The target is the DUF2442 domain-containing protein from Hyphomicrobiales.

Target sequence: MVLEIEDTKPVSAQCDDTHLHVELADGREVSTPLWWYPRLVAASPQARNVIELMPMGLHWPEIDEDISIASMIRGQKAPGSTPT

Starting binder: PSLLQQAYLVFKRLDAEFGGKDPSSVWRKARHMFVYVAKLARARLSEQARLLREILRDLRGKGFSRSEPGRIILEFLEEVLEEVERAQ

Backbone model:
């Protein structure tokens, strides 16, 4: 039995200048604005693109930021985010 | 259910109970659990108890006992250790 792991498994993740983009194993694509995540905004472009893909989320080892796929889908912003 | 499936159910509980307010904190703790569960699933059966004891020591050192989500993860892994020790 394949539980919901496959529904939230990222297969790719990358940041451009404005958004975090994630592709999921079930074919969904989720993109969220970088301004939602102050630690990503404050990081260098290089550091925010070193991303470890985990079964249900993402980890940035150089920034120590952690974002779950569920939070991206629900539209949850990090504390302290400000639109830009 | 496999160990990975059990860990997933633990994460779903944590996300449902605590993820609405602080999803990053919930995922950060769950990430540590998933890394260790994957390591356990690949380990030889004879090594699993030793690995679980090391894992529990590490997570306690990271302060998992100081929050309810962390305590739930510790409890899950302690139950797994008990099951592994009973099977040996």
């Amino acid at each position: 039995m394949v539980l919901e792991i496959e529904d939230t498994k990222p297969v790719s993740a990358q940041c451009d200048d404005t958004h975090l983009h994630v592709e999921l194993a079930d074919g969904r694509e989720v993109s969220t604005p970088l301004w939602w995540y102050p630690r990503l905004v404050a990081a260098s472009p290089q550091a925010r693109n070193v991303i470890e893909l985990m079964p249900m989320g993402l980890h940035w080892p150089e920034i120590d930021e952690d974002i779950s796929i569920a939070s991206m889908i629900r539209g949850q912003k990090a504390p302290g985010s400000t639109p830009t | 259910p496999s160990l990975l499936q059990q860990a997933y159910l633990v994460f779903k509980r944590l996300d449902a109970e605590f993820g609405g307010k602080d999803p990053s904190s919930v995922w950060r703790k769950a990430r540590h659990m998933f890394v260790y569960v994957a390591k356990l699933a690949r380990a030889r059966l004879s090594e699993q108890a030793r690995l679980l004891r090391e894992i529990l020591r590490d997570l306690r050192g990271k302060g998992f006992s100081r929050s309810e989500p962390g305590r739930i993860i510790l409890e899950f892994l302690e139950e797994v250790l008990e099951e592994v020790e009973r099977a040996q």

All structures and binding outcomes here are computed predictions, with no experimental measurement behind them.

## Round 1: Leu4Tyr and Arg28Val

Binder Leu4, in helix 1, has no steady partner. Arg28, in helix 2, forms a salt bridge with target Asp66 and a hydrogen bond to the Asp64 backbone, although it lies near the target's positive Arg39.

For binding to the target, the pair is predicted to be detrimental, so the start remains the running best. The variant has no reliable placement. Losing arginine's polar contacts may cost more than relieving the repulsion saves, but Tyr4 could also contribute.

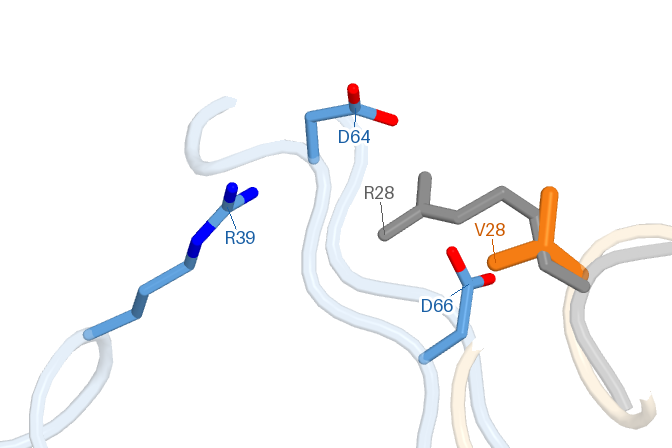
Arg28Val laid onto the earlier pose, with the old side chain gray, the new one orange, and target Arg39, Asp64 and Asp66 blue. These views use one predicted model apiece and draw its polar contacts as dashes; the text goes by what most predictions agree on, which may be fewer bonds.

## Round 2: Arg31Gly and Phe34Asn

Both replacements are in helix 2. Arg31 lies against target Met54, hydrogen-bonds to His59 and pairs with Asp66, while Phe34 covers target Met56.

Under these replacements, predicted affinity moves downward, and both are dropped. The binding geometry is uncertain. Plausibly, glycine loosens the helix and removes the polar links, while asparagine is a poor partner for methionine.

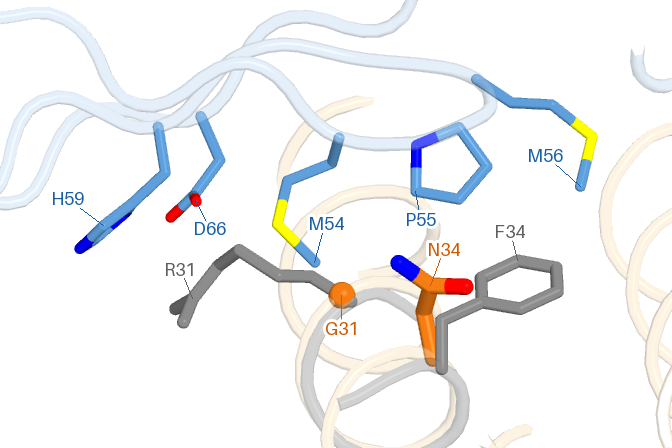
Arg31Gly and Phe34Asn laid onto the earlier pose, near target Met54, Met56, His59 and Asp66.

## Round 3: Trp27Leu and Arg28His

Trp27, in helix 2, spreads across target Met54, Met56, Gly57, Asp66, Ile67 and Ser68 and hydrogen-bonds to the Leu58 backbone. Its neighbor Arg28 holds target Asp64 and Asp66.

This pair seems to hurt modeled binding and is not kept. No dependable pose emerges, but leucine lacks the indole's breadth and hydrogen-bond donor, and a mostly neutral histidine probably cannot sustain the salt bridge.

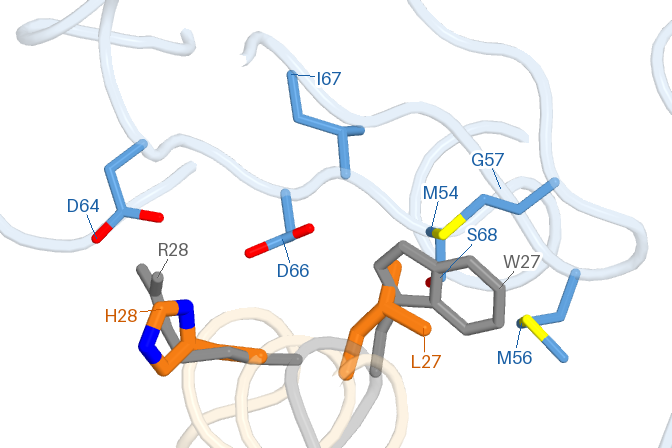
Trp27Leu and Arg28His beside target Met54, Met56, Asp64 and Asp66.

## Round 4: Arg31Ala and Phe34Val

Small nonpolar residues now replace Arg31, which engages target Met54, His59 and Asp66, and Phe34, which touches target Met56.

If I had to sum up the prediction in a word, it'd be worse. The running best stays, and the new contacts cannot be assigned. As in round 2, both side chains shrink, suggesting that at least one position needs its reach.

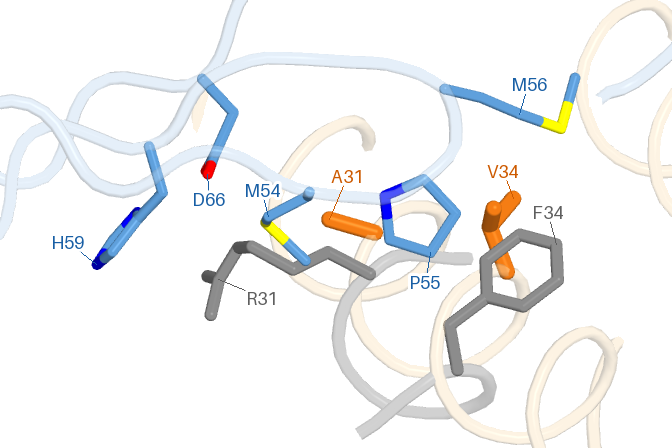
Arg31Ala and Phe34Val with target Met54, Met56, His59 and Asp66.

## Round 5: Leu4Glu and Arg57Glu

Neither Leu4 in helix 1 nor Arg57 in helix 3 touches the target consistently.

Versus the running best, this variant is predicted to bind about equally well, and it is not carried forward. Neither glutamate finds a lasting partner, which probably explains why the added negative charge matters so little.

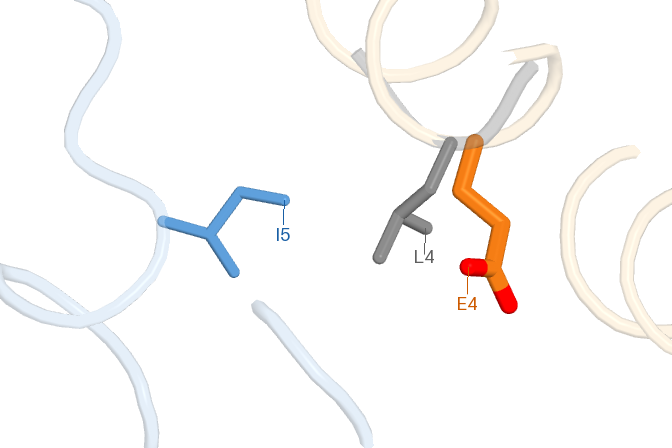
Leu4Glu with target Ile5.

## Round 6: Lys12Gln and Arg31Met

Lys12, in helix 1, forms a salt bridge with target Glu4. Arg31 forms one with target Asp66, alongside its contacts with Met54 and His59.

The computed effect on binding is detrimental, and the pair is discarded. The variant cannot be placed with confidence. Both new side chains are fairly long but uncharged, so lost charge pairing is a reasonable suspect.

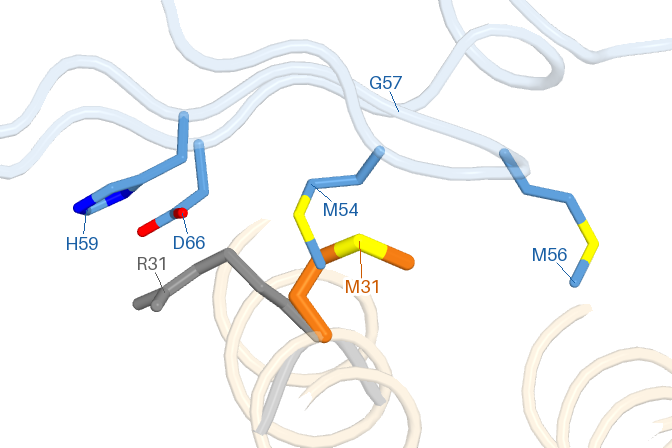
Arg31Met laid onto the earlier pose, near target Met54, His59 and Asp66.

## Round 7: Asp15Tyr

Asp15, in helix 1, pairs with the positive charge of target Arg74.

Under Asp15Tyr, expected affinity falls, so aspartate stays. There is no trustworthy model of the new contacts, but a bulky neutral ring cannot make that salt bridge, which likely accounts for the decline.

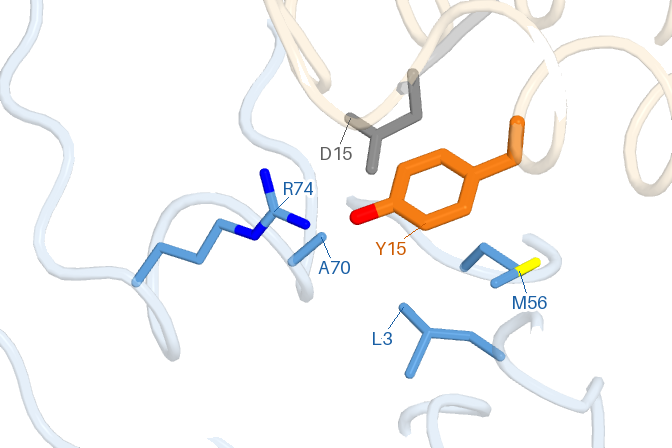
Asp15Tyr with target Leu3, Met56, Ala70 and Arg74.

## Round 8: Tyr8Ile and Asp15Ser

Tyr8, in helix 1, rests against target Leu3, Glu4, Ile5 and Met56 and hydrogen-bonds to Glu4. Asp15 supplies the bridge to target Arg74.

Together the replacements seem to hurt predicted binding, and the running best is unchanged. The pose is unresolved. Removing Asp15's charge again could be enough to explain this, and the isoleucine's effect cannot be separated out.

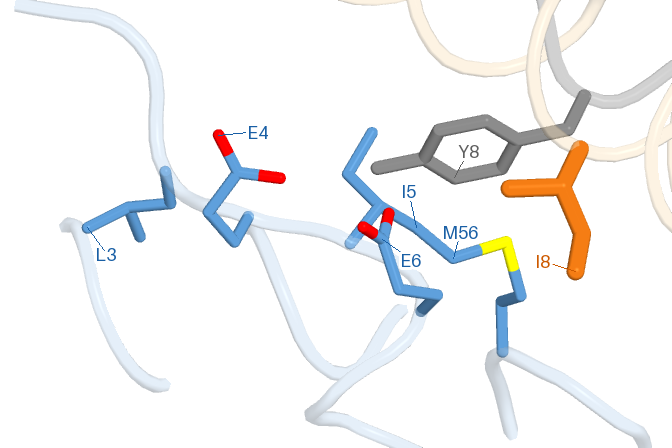
Tyr8Ile near target Leu3, Glu4, Ile5 and Met56.

## Round 9: Ser24Ala and Ala41Glu

Ser24, early in helix 2, hydrogen-bonds to the backbone of target Asp66. Ala41, farther along that helix, has no regular contact.

In two words, the prediction is much better, and this becomes the running best. Ala24 only grazes target Asp66, Glu41 has no steady partner, and binder Trp27 gains contact with target Pro55. Those contacts hardly explain so large a gain. Alanine may stabilize the helix, or glutamate may improve the charge balance, but neither is tested alone.

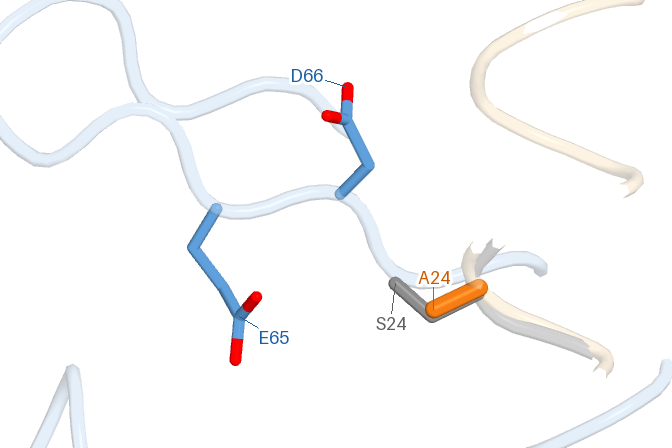
Ser24Ala beside target Glu65 and Asp66.

## Round 10: Pro23Leu

Pro23 sits near the start of helix 2, against target Ser71 and Gln76.

Versus the running best, Pro23Leu is predicted to bind far worse, so proline stays. Leucine keeps both partners and adds target Ser68 and Ala70. However, binder Gly19 loses its backbone hydrogen bonds to target Arg74 and Gln76, and binder Tyr8 leaves target Leu3. Proline's compact, rigid ring probably helps position the nearby backbone.

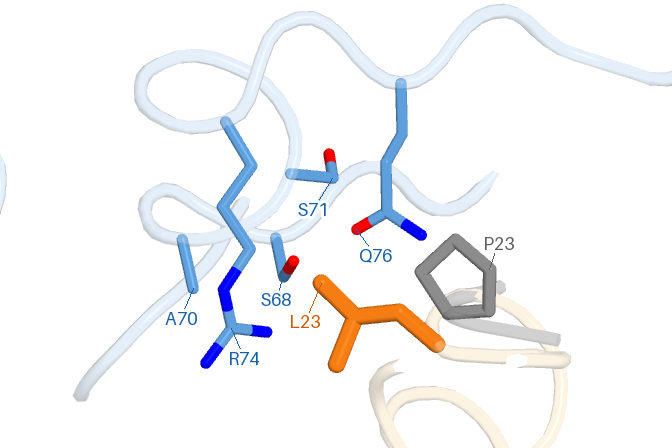
Pro23Leu with target Ser68, Ala70, Ser71, Arg74 and Gln76.

## Round 11: Tyr8Phe and Arg31Leu

Tyr8 now hydrogen-bonds to the backbone of target Glu4 and Ile5, while still touching Leu3 and Met56. Arg31 retains target Met54, His59 and Asp66.

For modeled binding, the pair is strongly detrimental and is dropped. No convincing arrangement is found. Both replacements remove hydrogen-bonding groups, and leucine also removes a charge, so hydrophobic contact alone seems insufficient at one or both sites.

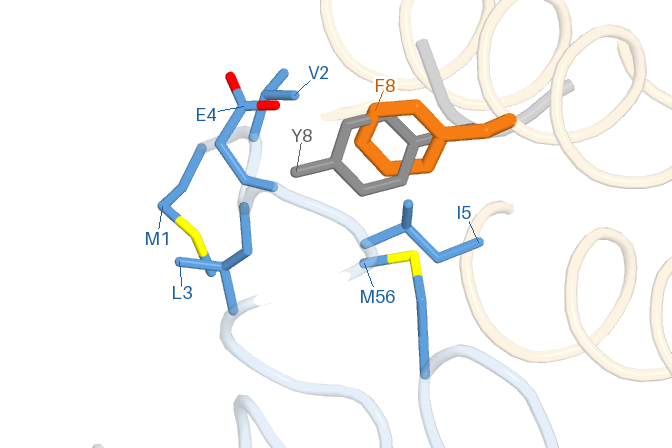
Tyr8Phe near target Leu3, Glu4, Ile5 and Met56.

## Round 12: Phe11Leu

Phe11, in helix 1, leans on target Met56.

Under Phe11Leu, predicted affinity drops sharply, and phenylalanine is retained. The new geometry is uncertain. Methionine sulfur interacts favorably with aromatic rings, so leucine may lack both the shape and the chemistry this spot needs.

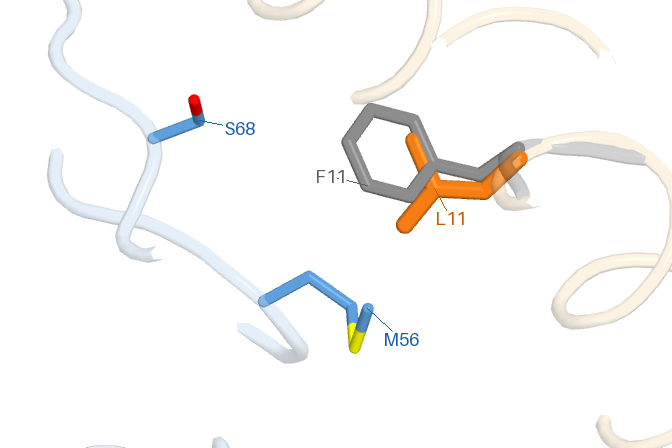
Phe11Leu laid onto the earlier pose, with target Met56 and Ser68.

## Round 13: Ala24Tyr and Val35Thr

Both helix 2 residues make only glancing contact, Ala24 with target Asp66 and Val35 with target Met54.

This pair seems to help computed binding, and both join the running best. Tyr24 reaches target Ile67, Lys77, Ala78 and Pro79 and hydrogen-bonds to the Gln76 backbone, while Thr35 still just brushes Met54. Binder Arg28 gains a salt bridge and a backbone hydrogen bond with target Asp64, and binder Tyr8 loses its packing against target Glu4. The new ring against the target loop is the likelier cause, though threonine may contribute.

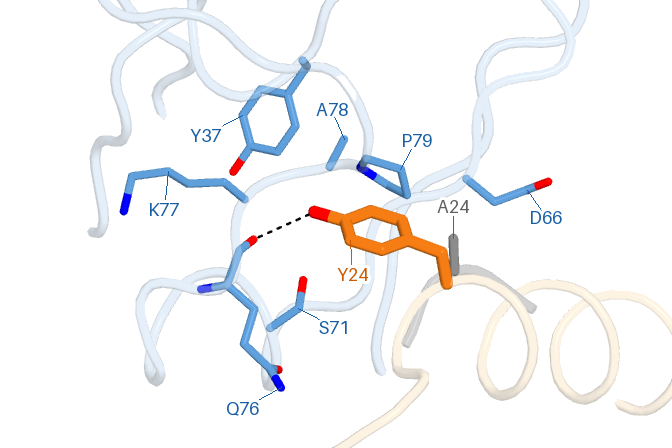
Ala24Tyr with target Asp66, Gln76, Lys77, Ala78 and Pro79.

## Round 14: Tyr8Ile

In the running best, Tyr8 lies against target Ile5 and Pro55.

My one-word summary of the prediction is better, and Ile8 is carried forward. It contacts target Met56, while binder Leu4 settles against target Pro55. The smaller hydrophobic side chain may seat helix 1 more snugly. The loss in round 8 could therefore reflect Asp15Ser, although the surrounding sequence has also changed since then.

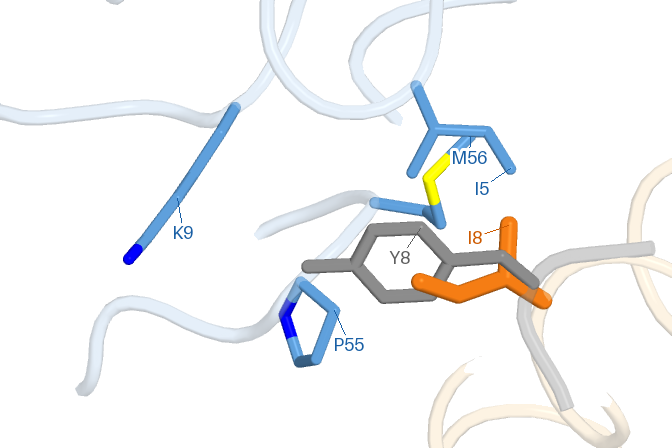
Tyr8Ile with target Ile5, Lys9, Pro55 and Met56.

## Round 15: Arg31Lys

Arg31 now bridges both target Asp64 and Asp66, hydrogen-bonds to His59 and lies along Met54.

Versus the running best, Arg31Lys is expected to bind worse and is not kept. Lysine preserves the packing and the Asp66 bridge but loses the Asp64 bridge and the His59 hydrogen bond. Its single amine apparently cannot serve as many partners as arginine's broad guanidinium group.

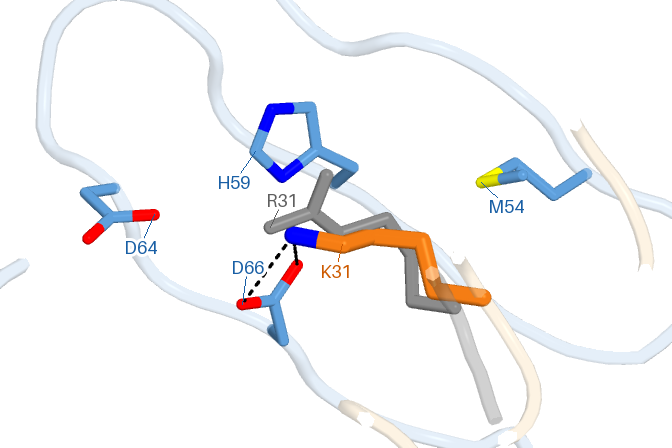
Arg31Lys with target Met54, His59, Asp64 and Asp66.

## Round 16: Arg31His

Histidine takes the place of the same arginine, amid target Met54, His59, Asp64 and Asp66.

For predicted binding, this is very detrimental, so arginine stays. His31 touches target Met54 and His59 and hydrogen-bonds to Asp66, and binder Pro23 gains contact with target Ser71. Both salt bridges and the His59 hydrogen bond are gone. Taken with lysine, this suggests that charge, reach and hydrogen bonding all matter here.

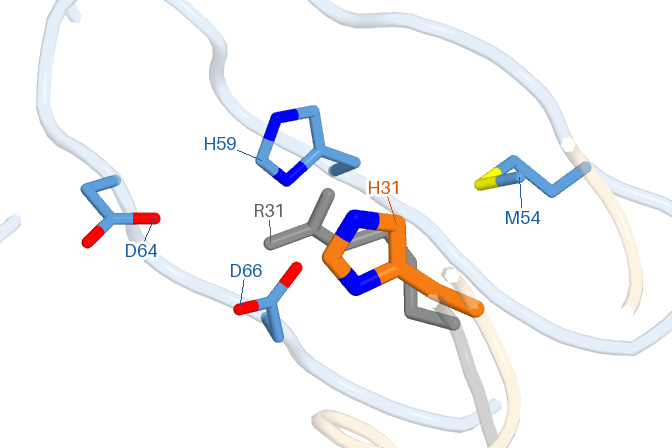
Arg31His with target Met54, His59, Asp64 and Asp66.

## Round 17: Lys12Tyr and Trp27His

Lys12 now rests on target Met56. Trp27 still spans the target's Met54 and Asp66 strands and bonds to the Leu58 backbone.

Under these replacements, modeled affinity moves steeply downward, and both are dropped. Tyr12 touches target Ile5 and Met56, but His27 keeps only Asp66 and Ser68. Backbone hydrogen bonds from binder Gly19 to target Arg74 and from binder Gly20 to target Gln76 also disappear. The smaller ring at 27 is the likely problem, though it is not isolated.

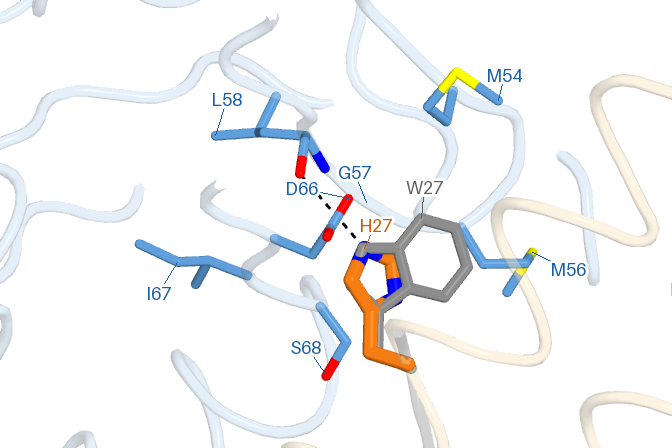
Trp27His with target Met54, Met56, Leu58, Asp66 and Ser68.

## Round 18: Tyr24Ile

In the current model, Tyr24 hydrogen-bonds to target Glu65 and lies against Glu65, Ala78 and Pro79.

Tyr24Ile seems to hurt predicted binding, so tyrosine stays. Isoleucine reaches only target Ala78, and binder Arg28 loses its salt bridge to target Asp64. This single replacement supports a role for tyrosine's long ring and polar tip.

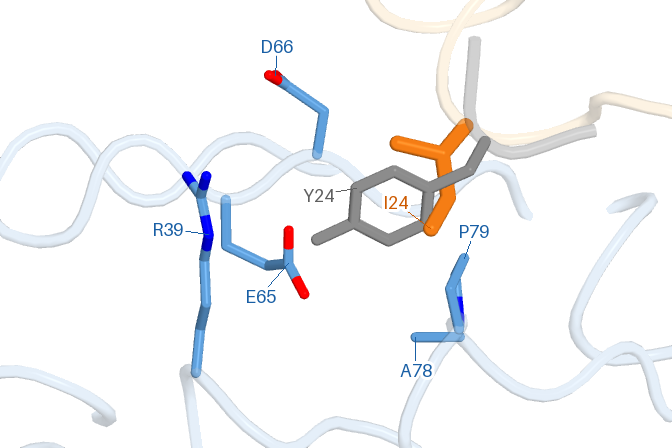
Tyr24Ile with target Glu65, Asp66, Ala78 and Pro79.

## The best design and what the target favors

The overall best comes from round 14. It carries Tyr8Ile, Ser24Tyr, Val35Thr and Ala41Glu and is predicted to bind far better than the start.

Final binder: PSLLQQAILVFKRLDAEFGGKDPYSVWRKARHMFTYVAKLERARLSEQARLLREILRDLRGKGFSRSEPGRIILEFLEEVLEEVERAQ

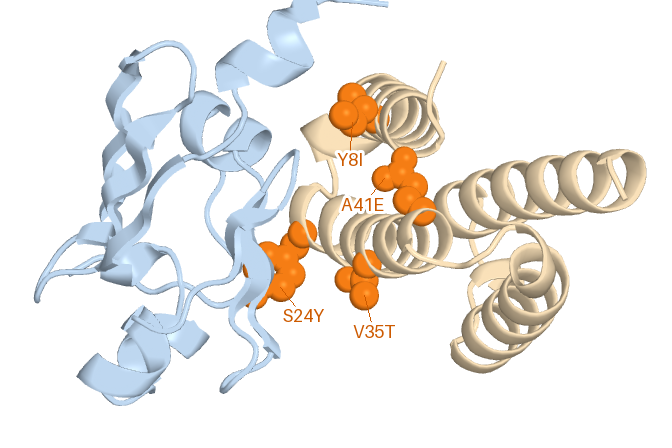
The final complex, with the target pale blue, the binder pale orange, and side chains that differ from the start as orange spheres.

The predictions favor a hydrophobic cluster around target Met56. On the binder, that means a broad tryptophan at 27, an aromatic ring at 11 and, in this setting, isoleucine at 8. Phe34 completes the cluster, although it and Trp27 are only changed in pairs.

Around that cluster, they favor binder Arg31 and probably Arg28 facing target Asp64 and Asp66, and binder Asp15 facing target Arg74. Tyrosine suits position 24, where it reaches target Ala78 and Pro79. Proline suits 23, apparently by keeping binder Gly19 aligned with target Arg74 and Gln76.

They argue against shrinking the rings at 11, 24 or 27, neutralizing the charges at 15 or 31, treating lysine as equivalent to Arg31, or adding side-chain contact at 23 at the expense of backbone hydrogen bonds.